# Nanobody mutations at an acylphosphatase interface

The target was an acylphosphatase from Leptospiraceae: MDSASPQISSLRIVVHGRVQGVGFRQFTAGKARQYRIRGQVRNMPDGTVECIALADEATMKRFLADLQKGPLFSRVDRVITEKIQATEVPDFRIVY

Starting nanobody (numbered sequentially, not by an antibody scheme): EVQLVESGGGLVQAGGSLRLSCVASGIDDNLDFAAWYRQPPGNERDWVATIIDDGINYADSVKGRFTVSRDNAKNTLYLQMNSLEPEDTATYYCWDILKVIWGQGTLVTVSS

Computed backbone of the complex, before any changes:
Amino acid sequence: MDSASPQISSLRIVVHGRVQGVGFRQFTAGKARQYRIRGQVRNMPDGTVECIALADEATMKRFLADLQKGPLFSRVDRVITEKIQATEVPDFRIVY
Amino acid sequence: EVQLVESGGGLVQAGGSLRLSCVASGIDDNLDFAAWYRQPPGNERDWVATIIDDGINYADSVKGRFTVSRDNAKNTLYLQMNSLEPEDTATYYCWDILKVIWGQGTLVTVSS
């Protein structure tokens, strides 16, 4: 029996609401670095914020809860998730 | 492996109430990151409500009439639907946001 390693989930997370122009990407990147989540965050043309996150399930739960709260002056209406096969990256970055 | 099973659908007259349940059968799924969606006959699946941890949000069309709640001891998510209208007729689905899993759905028919 091989020793178990934490399972890494790769999610595409799309945040709807008043989420652009309110520091959402910087908030997201700050939380991701705090939790050592790898991935990226960017504004989408439709007004949403897209986040790609690679993390274990427990960390992902904390991250999603923080994104639902968001930074000051934001309003998160709903969060959509999708399982993805993400290209591994070494850190978390804001993509423009 | 996690499975979601909705129940509580049925035929109800306009103005009536129904309570839907969504039970998670997998280990470590508390349904604390979940949503309700509905698909009216011949239409796209519409968002109804979202629960993420302690935060609950509702679509405008159901706000004030529908209530989401959760029973942690039973690993069950509920949707209490009051003041039902014919336009609420749909198959209602439970969605696990974290695990990205849909239930099989439960049919609600609201007669005029």
């Amino acid at each position: 029996m091989d020793s178990a390693s934490p399972q890494i989930s790769s999610l595409r997370i799309v945040v709807h609401g008043r989420v652009q122009g309110v520091g959402f990407r910087q908030f997201t990147a700050g939380k991701a670095r705090q939790y050592r989540i790898r991935g990226q965050v960017r504004n989408m043309p439709d007004g949403t914020v897209e986040c790609i996150a690679l993390a274990d399930e427990a960390t992902m739960k904390r991250f999603l809860a923080d994104l639902q709260k968001g930074p000051l002056f934001s309003r998160v209406d709903r969060v959509i998730t999708e399982k993805i096969q993400a290209t591994e990256v070494p850190d978390f970055r804001i993509v423009y | 492996e996690v499975q979601l099973v909705e129940s509580g659908g049925g035929l109800v007259q306009a103005g009536g109430s129904l309570r839907l349940s969504c039970v998670a059968s997998g280990i470590d799924d508390n349904l604390d990151f979940a949503a309700w969606y509905r698909q009216p006959p011949g239409n796209e699946r519409d968002w109804v409500a979202t629960i993420i941890d302690d935060g609950i949000n509702y679509a405008d069309s159901v706000k004030g009439r529908f209530t989401v709640s959760r029973d942690n001891a039973k690993n069950t998510l509920y949707l209490q639907m009051n003041s039902l209208e014919p336009e609420d007729t749909a198959t209602y689905y439970c969605w696990d946001i974290l695990k990205v899993i849909w239930g099989q759905g439960t049919l609600v028919t609201v007669s005029s």

All structures and binding effects described here were computed rather than measured, and may be mistaken.

## The CDR loops at the target's helix and strands

In trial 1, I52P, I97L and K99R left the nanobody a weaker predicted binder than the starting design, the initial baseline. In CDR2, Ile52 had rested against target Gln68 and Val79, whereas proline reached only Gln68. In CDR3, Leu97 kept the backbone hydrogen bond to target Thr81 but shifted its packing to Val79. Arg99 preserved the salt bridge to target Glu57 and lost the backbone bond to Lys83. These losses may have outweighed gains elsewhere, including a salt bridge from binder Asp29 to target Lys61.

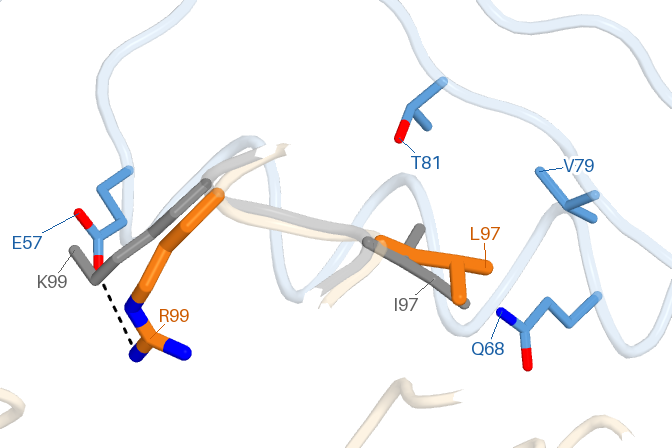
I97L and K99R beside target Glu57, Gln68, Val79 and Thr81, with old side chains in gray, new ones in orange and target residues in blue. The close-ups each come from a single predicted structure, whose polar contacts are dashed; the discussion ignores those that don't recur across predictions.

Trial 2 combined D32Y, N57R and V100Q, which pushed predicted binding sharply downward. The variant could not be placed reliably on the target. Tyrosine removed the charge with which Asp32 in CDR1 had paired with target Lys61, and glutamine put a polar group where Val100 had lain against target Thr81 and Lys83. Binder Asn57 had only grazed the surface. The individual effects could not be separated.

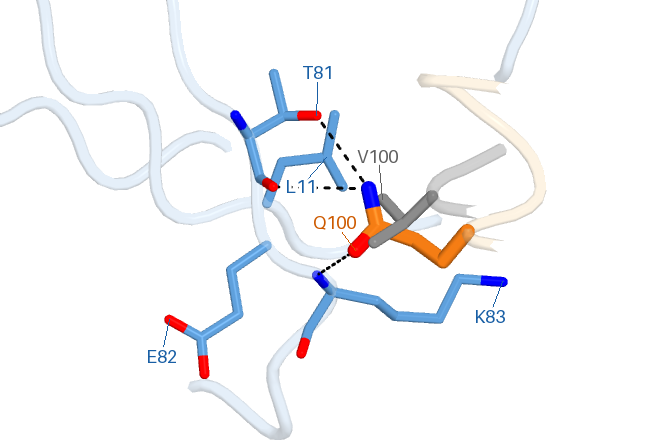
V100Q with target Leu11, Thr81, Glu82 and Lys83.

For F33K, I52V and D53G in trial 3, the prediction was a large setback, with no dependable binding mode. Phe33 in CDR1 had covered Lys61, Leu64 and Ala65 of the target helix, so lysine brought positive charge to a largely nonpolar patch beside another lysine. Valine also shortened the side chain facing target Gln68 and Val79, while binder Asp53 had made little contact.

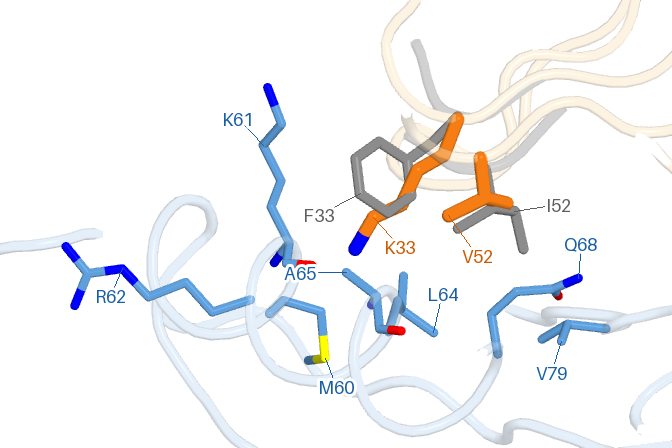
I52V and F33K, overlaid on the baseline pose, near target Lys61, Leu64, Ala65, Gln68 and Val79.

The I52V, W95R and V100R variant of trial 4 was predicted to bind much worse. Its position on the target was uncertain. In CDR3, Trp95 had brushed target Thr81 and Val100 had contacted Thr81 and Lys83. Arginines so near that lysine may have been repelled, although the shorter binder Val52 could also have contributed.

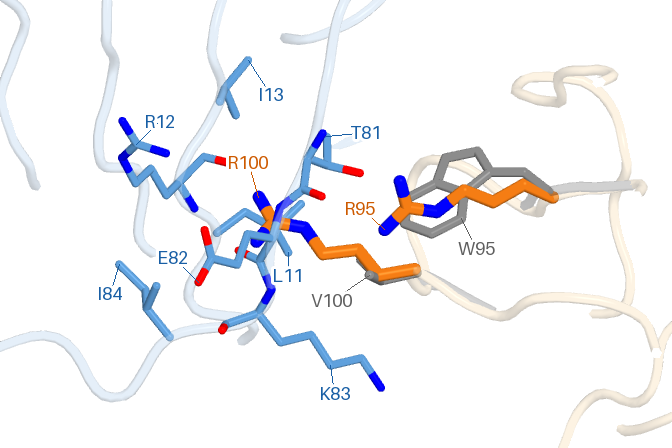
V100R and W95R, overlaid on the baseline pose, near target Arg12, Thr81, Glu82 and Lys83.

## CDR3 beside target Glu57

Introducing K99D in trial 5 greatly decreased predicted affinity. Binder Lys99 had formed a salt bridge with target Glu57 and a backbone hydrogen bond with Lys83, and the variant had no trustworthy pose. Aspartate presumably turned the attraction to Glu57 into repulsion.

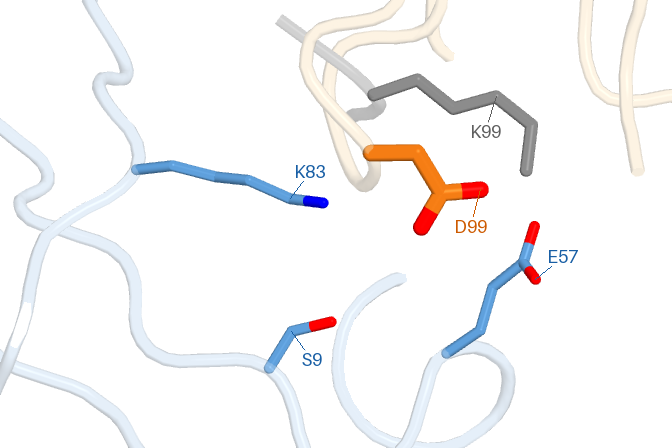
K99D with target Ser9, Glu57 and Lys83.

In trial 6, K99V left the nanobody a far weaker predicted binder, again without a reliable placement. Valine is uncharged, so repulsion from target Glu57 was not needed for a large loss. Giving up the long, positive side chain appeared to be enough.

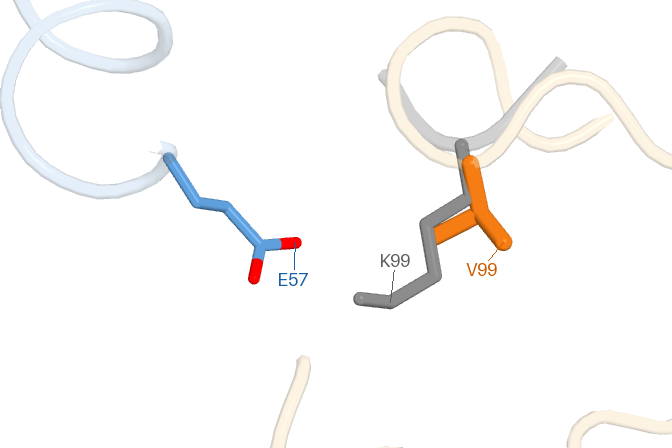
K99V, overlaid on the baseline pose, with target Glu57.

L98I, in trial 7, pushed predicted binding sharply upward and became the new baseline. Leu98 in CDR3 had lain against target Glu57, Met60 and Lys61. Isoleucine kept those contacts and added Leu64, while binder Trp95 came to touch target Val79. The two isomers differ in where they branch, and branching nearer the backbone may have suited the helix surface better. The added contacts alone did not clearly account for so large a gain.

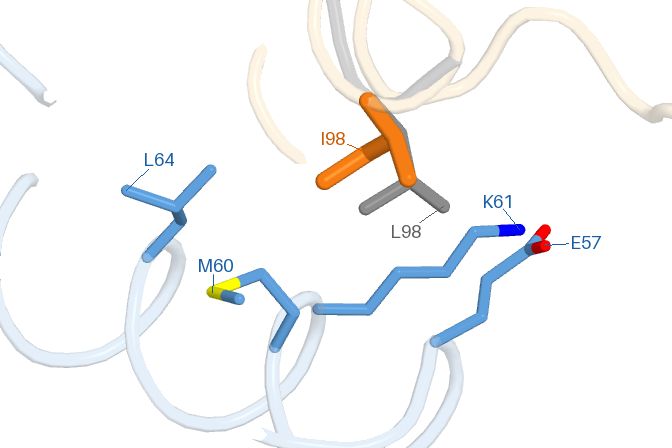
L98I with target Glu57, Met60, Lys61 and Leu64.

## CDR1 and CDR3 around target Lys61

The predicted result of F33S, I97L and I98S in trial 8 was a major setback, and no credible complex emerged. Binder Phe33 and Ile98 had both contacted target Lys61 and Leu64. Small, polar serines probably left that stretch of helix uncovered, a likelier cause than the conservative change at binder position 97.

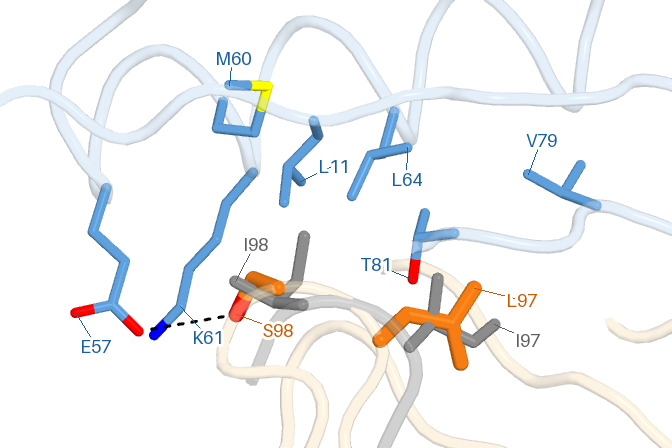
I98S and I97L with target Glu57, Met60, Lys61, Leu64, Val79 and Thr81.

In trial 9, the F33L, I52T and K99G variant was expected to bind far worse. It found no well-defined pose. The mutations replaced the binder's ring on the helix, made the side chain facing target Val79 smaller and more polar, and removed the partner of target Glu57. Whether leucine alone could stand in for Phe33 remained open.

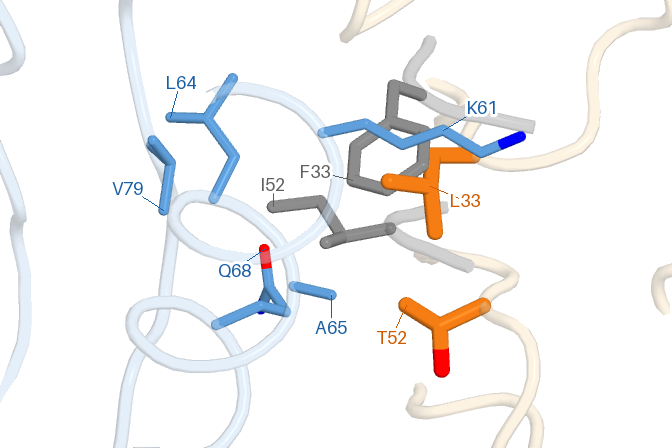
F33L and I52T with target Lys61, Leu64, Ala65, Gln68 and Val79.

Introducing D32T, I98L and K99L in trial 10 steeply decreased computed affinity. Binder Thr32 made no lasting contact, and Leu99 kept only the backbone bond to target Lys83, so the salt bridges to target Lys61 and Glu57 both disappeared. The restored Leu98 touched target Met60, Lys61 and Leu64 but not Glu57. Lost charge pairing and the reversal of L98I probably both mattered.

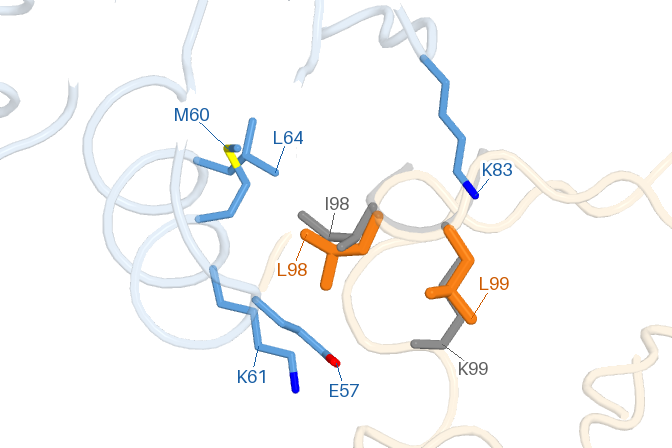
I98L and K99L with target Glu57, Met60, Lys61, Leu64 and Lys83.

Trial 11, with G55L, I97Y and K99R, left the nanobody a much weaker predicted binder. Leu55 in CDR2 gained contact with target Gln68 and Lys69, and Tyr97 hydrogen-bonded to the backbone of target Val79. Arg99 still paired with target Glu57 but also approached the like-charged Lys61. That lysine exchanged binder Asp32 for Asp29, which in turn sat close to target Glu57. The new contacts evidently did not compensate, perhaps partly because of these repulsions.

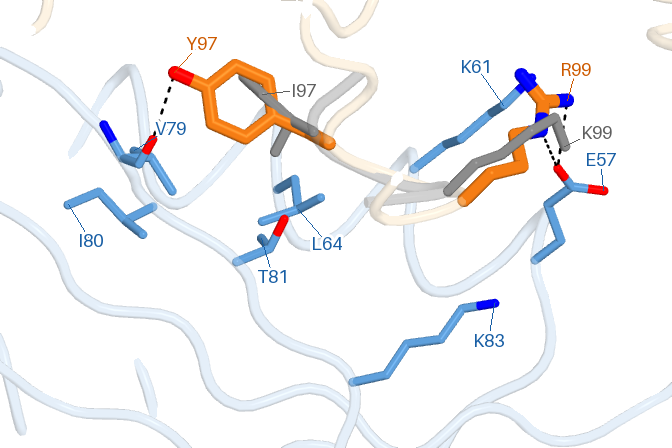
I97Y and K99R with target Glu57, Lys61, Val79, Thr81 and Lys83.

On its own, in trial 12, K99G drove predicted binding far downward. Glycine retained the backbone bond to target Lys83 but could not pair with Glu57, and binder Asp32 lost its bridge to target Lys61. Together with the aspartate and valine variants, this suggested that the value of position 99 lay mainly in its lysine side chain.

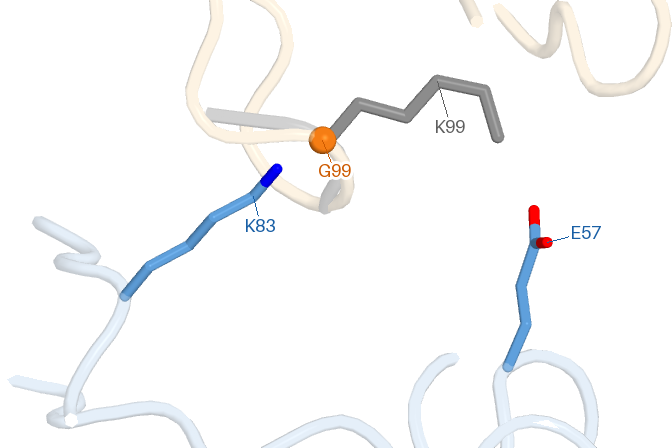
K99G with target Glu57 and Lys83.

## The helix face and the strand at target Thr81

Trial 13 tested F33K alone, and the prediction was a severe setback. No reliable pose remained, so this mutation could by itself have accounted for trial 3. A flexible, charged chain was presumably a poor substitute for a flat ring over target Leu64, Ala65 and the hydrocarbon stem of Lys61.

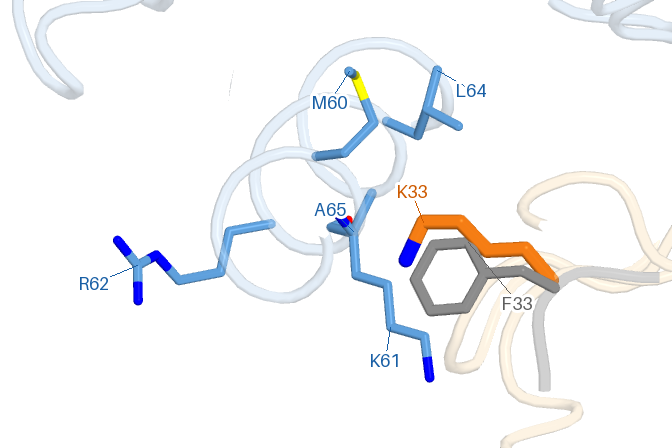
F33K, overlaid on the baseline pose, with target Met60, Lys61, Arg62, Leu64 and Ala65.

The I97M variant of trial 14 was predicted to bind about as well as the baseline and was not kept. Methionine preserved the backbone bond and packing at target Thr81 and extended to Leu64 and Val79. Meanwhile, binder Trp47 lost contact with target Asp77, and binder Trp95 with Val79. The gains and losses may have cancelled.

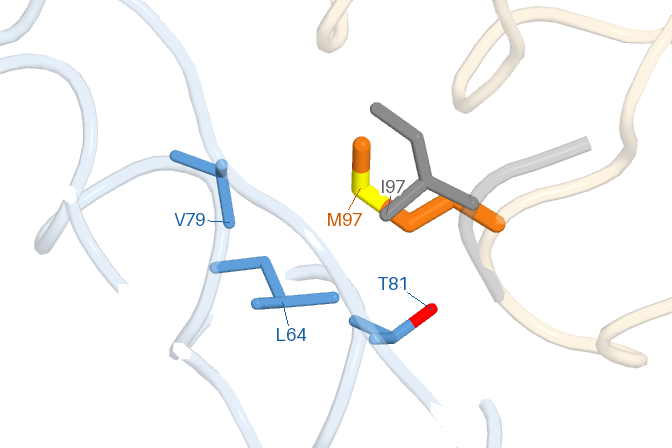
I97M with target Leu64, Val79 and Thr81.

Introducing F33W in trial 15 markedly decreased predicted affinity, and the complex could no longer be modelled with confidence. Aromatic character was therefore not sufficient at binder position 33. The larger indole may not have fitted the space that phenylalanine occupied against target Lys61, Leu64 and Ala65.

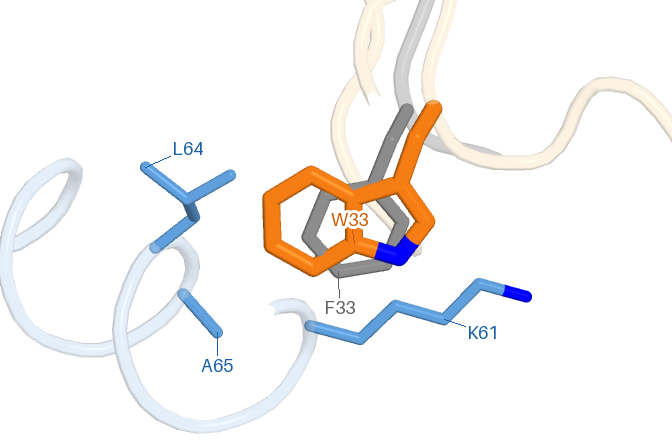
F33W with target Lys61, Leu64 and Ala65.

In trial 16, I97Y alone left the nanobody a weaker predicted binder. Tyrosine kept the interactions with target Thr81, touched Val79 and hydrogen-bonded to its backbone. However, binder Trp47 and Asn57 both lost contact with target Asp77, and binder Trp95 with Val79. The bulky ring may have gained its hydrogen bond at the cost of the fit further along the strand.

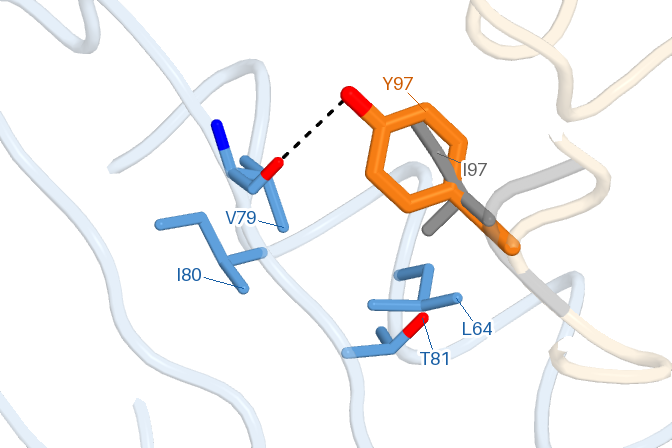
I97Y with target Leu64, Val79, Ile80 and Thr81.

F33G, in trial 17, pushed computed binding steeply downward. Glycine made no persistent contact with the helix. Binder Asp32 and Ile52 picked up contacts with target Lys61 and Ala65, respectively, and binder Gly55 formed a backbone bond to target Gln68, but these apparently could not replace the ring. Contacts with target Asp77 and Val79 were also lost.

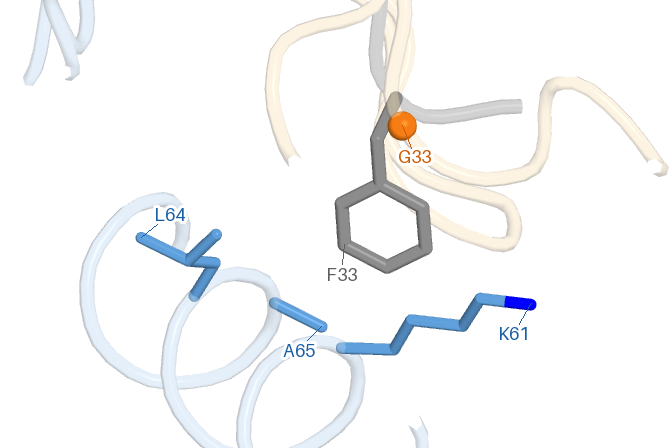
F33G with target Lys61, Leu64 and Ala65.

## The polar rim of the interface

For D28G, D32N and I97L in trial 18, the prediction was an improvement, and this variant became the baseline. Binder position 28 had no stable contact before or after. Asn32 gave up the salt bridge to target Lys61, which binder Asp29 took over despite lying near target Glu57. Leu97 maintained the interactions with target Thr81. Framework Tyr37 gained a hydrogen bond to target Arg78, while binder Trp47 and Trp95 lost some packing. Removing two negative charges from CDR1 may have helped near Glu57, but no mutation could be credited individually.

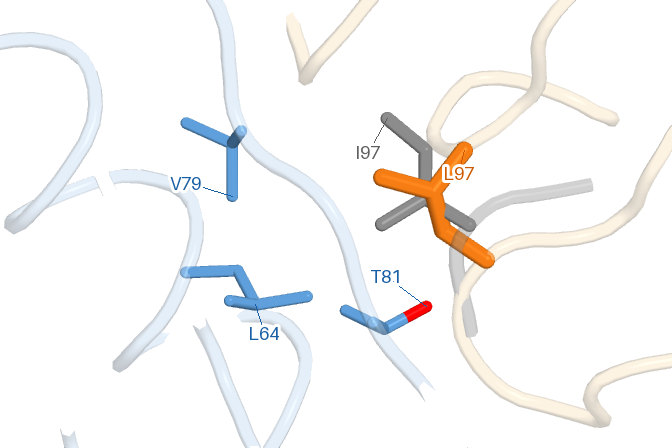
I97L with target Leu64, Val79 and Thr81.

The D29Q, N57S and W95N variant of trial 19 was predicted to bind worse. Gln29 escaped the proximity to target Glu57 but forfeited the bridge to Lys61. Binder Ser57 kept the asparagine's hydrogen bond to the backbone of target Val76 and its contact with Asp77, but not its bond to Gln68. Asn95 lay clear of the target, and the bond from binder Tyr37 to target Arg78 disappeared. These polar losses plausibly explained the decline.

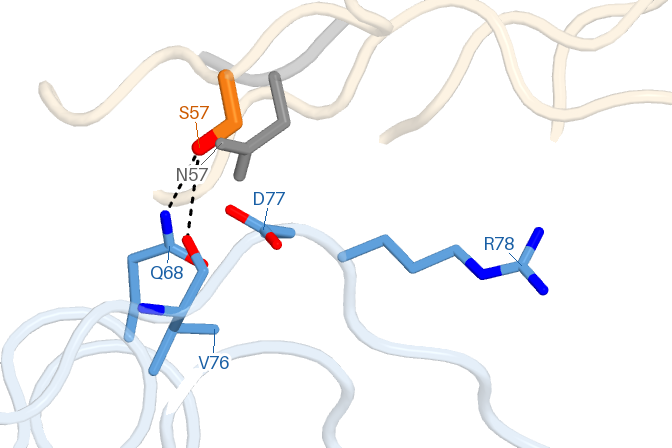
N57S with target Gln68, Val76, Asp77 and Arg78.

## What the target favored

The best design came from trial 18 and carried D28G, D32N, I97L and L98I. Its interface was modelled with confidence, and it was predicted to bind far better than the starting nanobody.

Final sequence: EVQLVESGGGLVQAGGSLRLSCVASGIGDNLNFAAWYRQPPGNERDWVATIIDDGINYADSVKGRFTVSRDNAKNTLYLQMNSLEPEDTATYYCWDLIKVIWGQGTLVTVSS

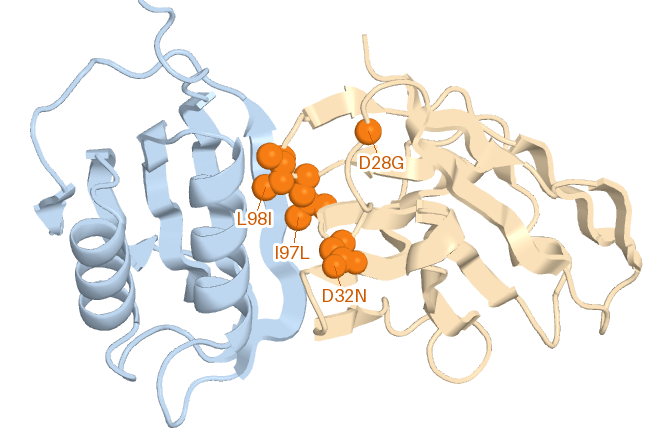
The whole final complex, with the target in pale blue, the binder in pale orange and side chains that differ from the start as orange spheres.

The predictions favored closely fitting hydrophobic side chains on the target helix. Binder position 33 preferred phenylalanine over target Lys61, Leu64 and Ala65 to larger, smaller or charged replacements. Position 98 preferred isoleucine to leucine against target Glu57, Met60, Lys61 and Leu64. Binder Ile52 and Val100 added packing on either side, although neither was changed alone.

Charge pairing was also favored. Target Glu57 was best served by lysine at binder position 99, and arginine appeared only in variants predicted to be weaker. Target Lys61 paired with a CDR1 aspartate in every baseline, at either position 32 or 29.

Along the target strand, binder position 97 kept its backbone bond to Thr81 and accommodated isoleucine, methionine or, alongside other mutations, leucine. Tyrosine was less suitable. Binder Asn57 and Tyr37 completed the rim with hydrogen bonds to target Gln68, Val76 and Arg78.

The predictions argued against replacing binder Phe33, removing the charge of Lys99, or adding bulk to gain a contact at the expense of its neighbors.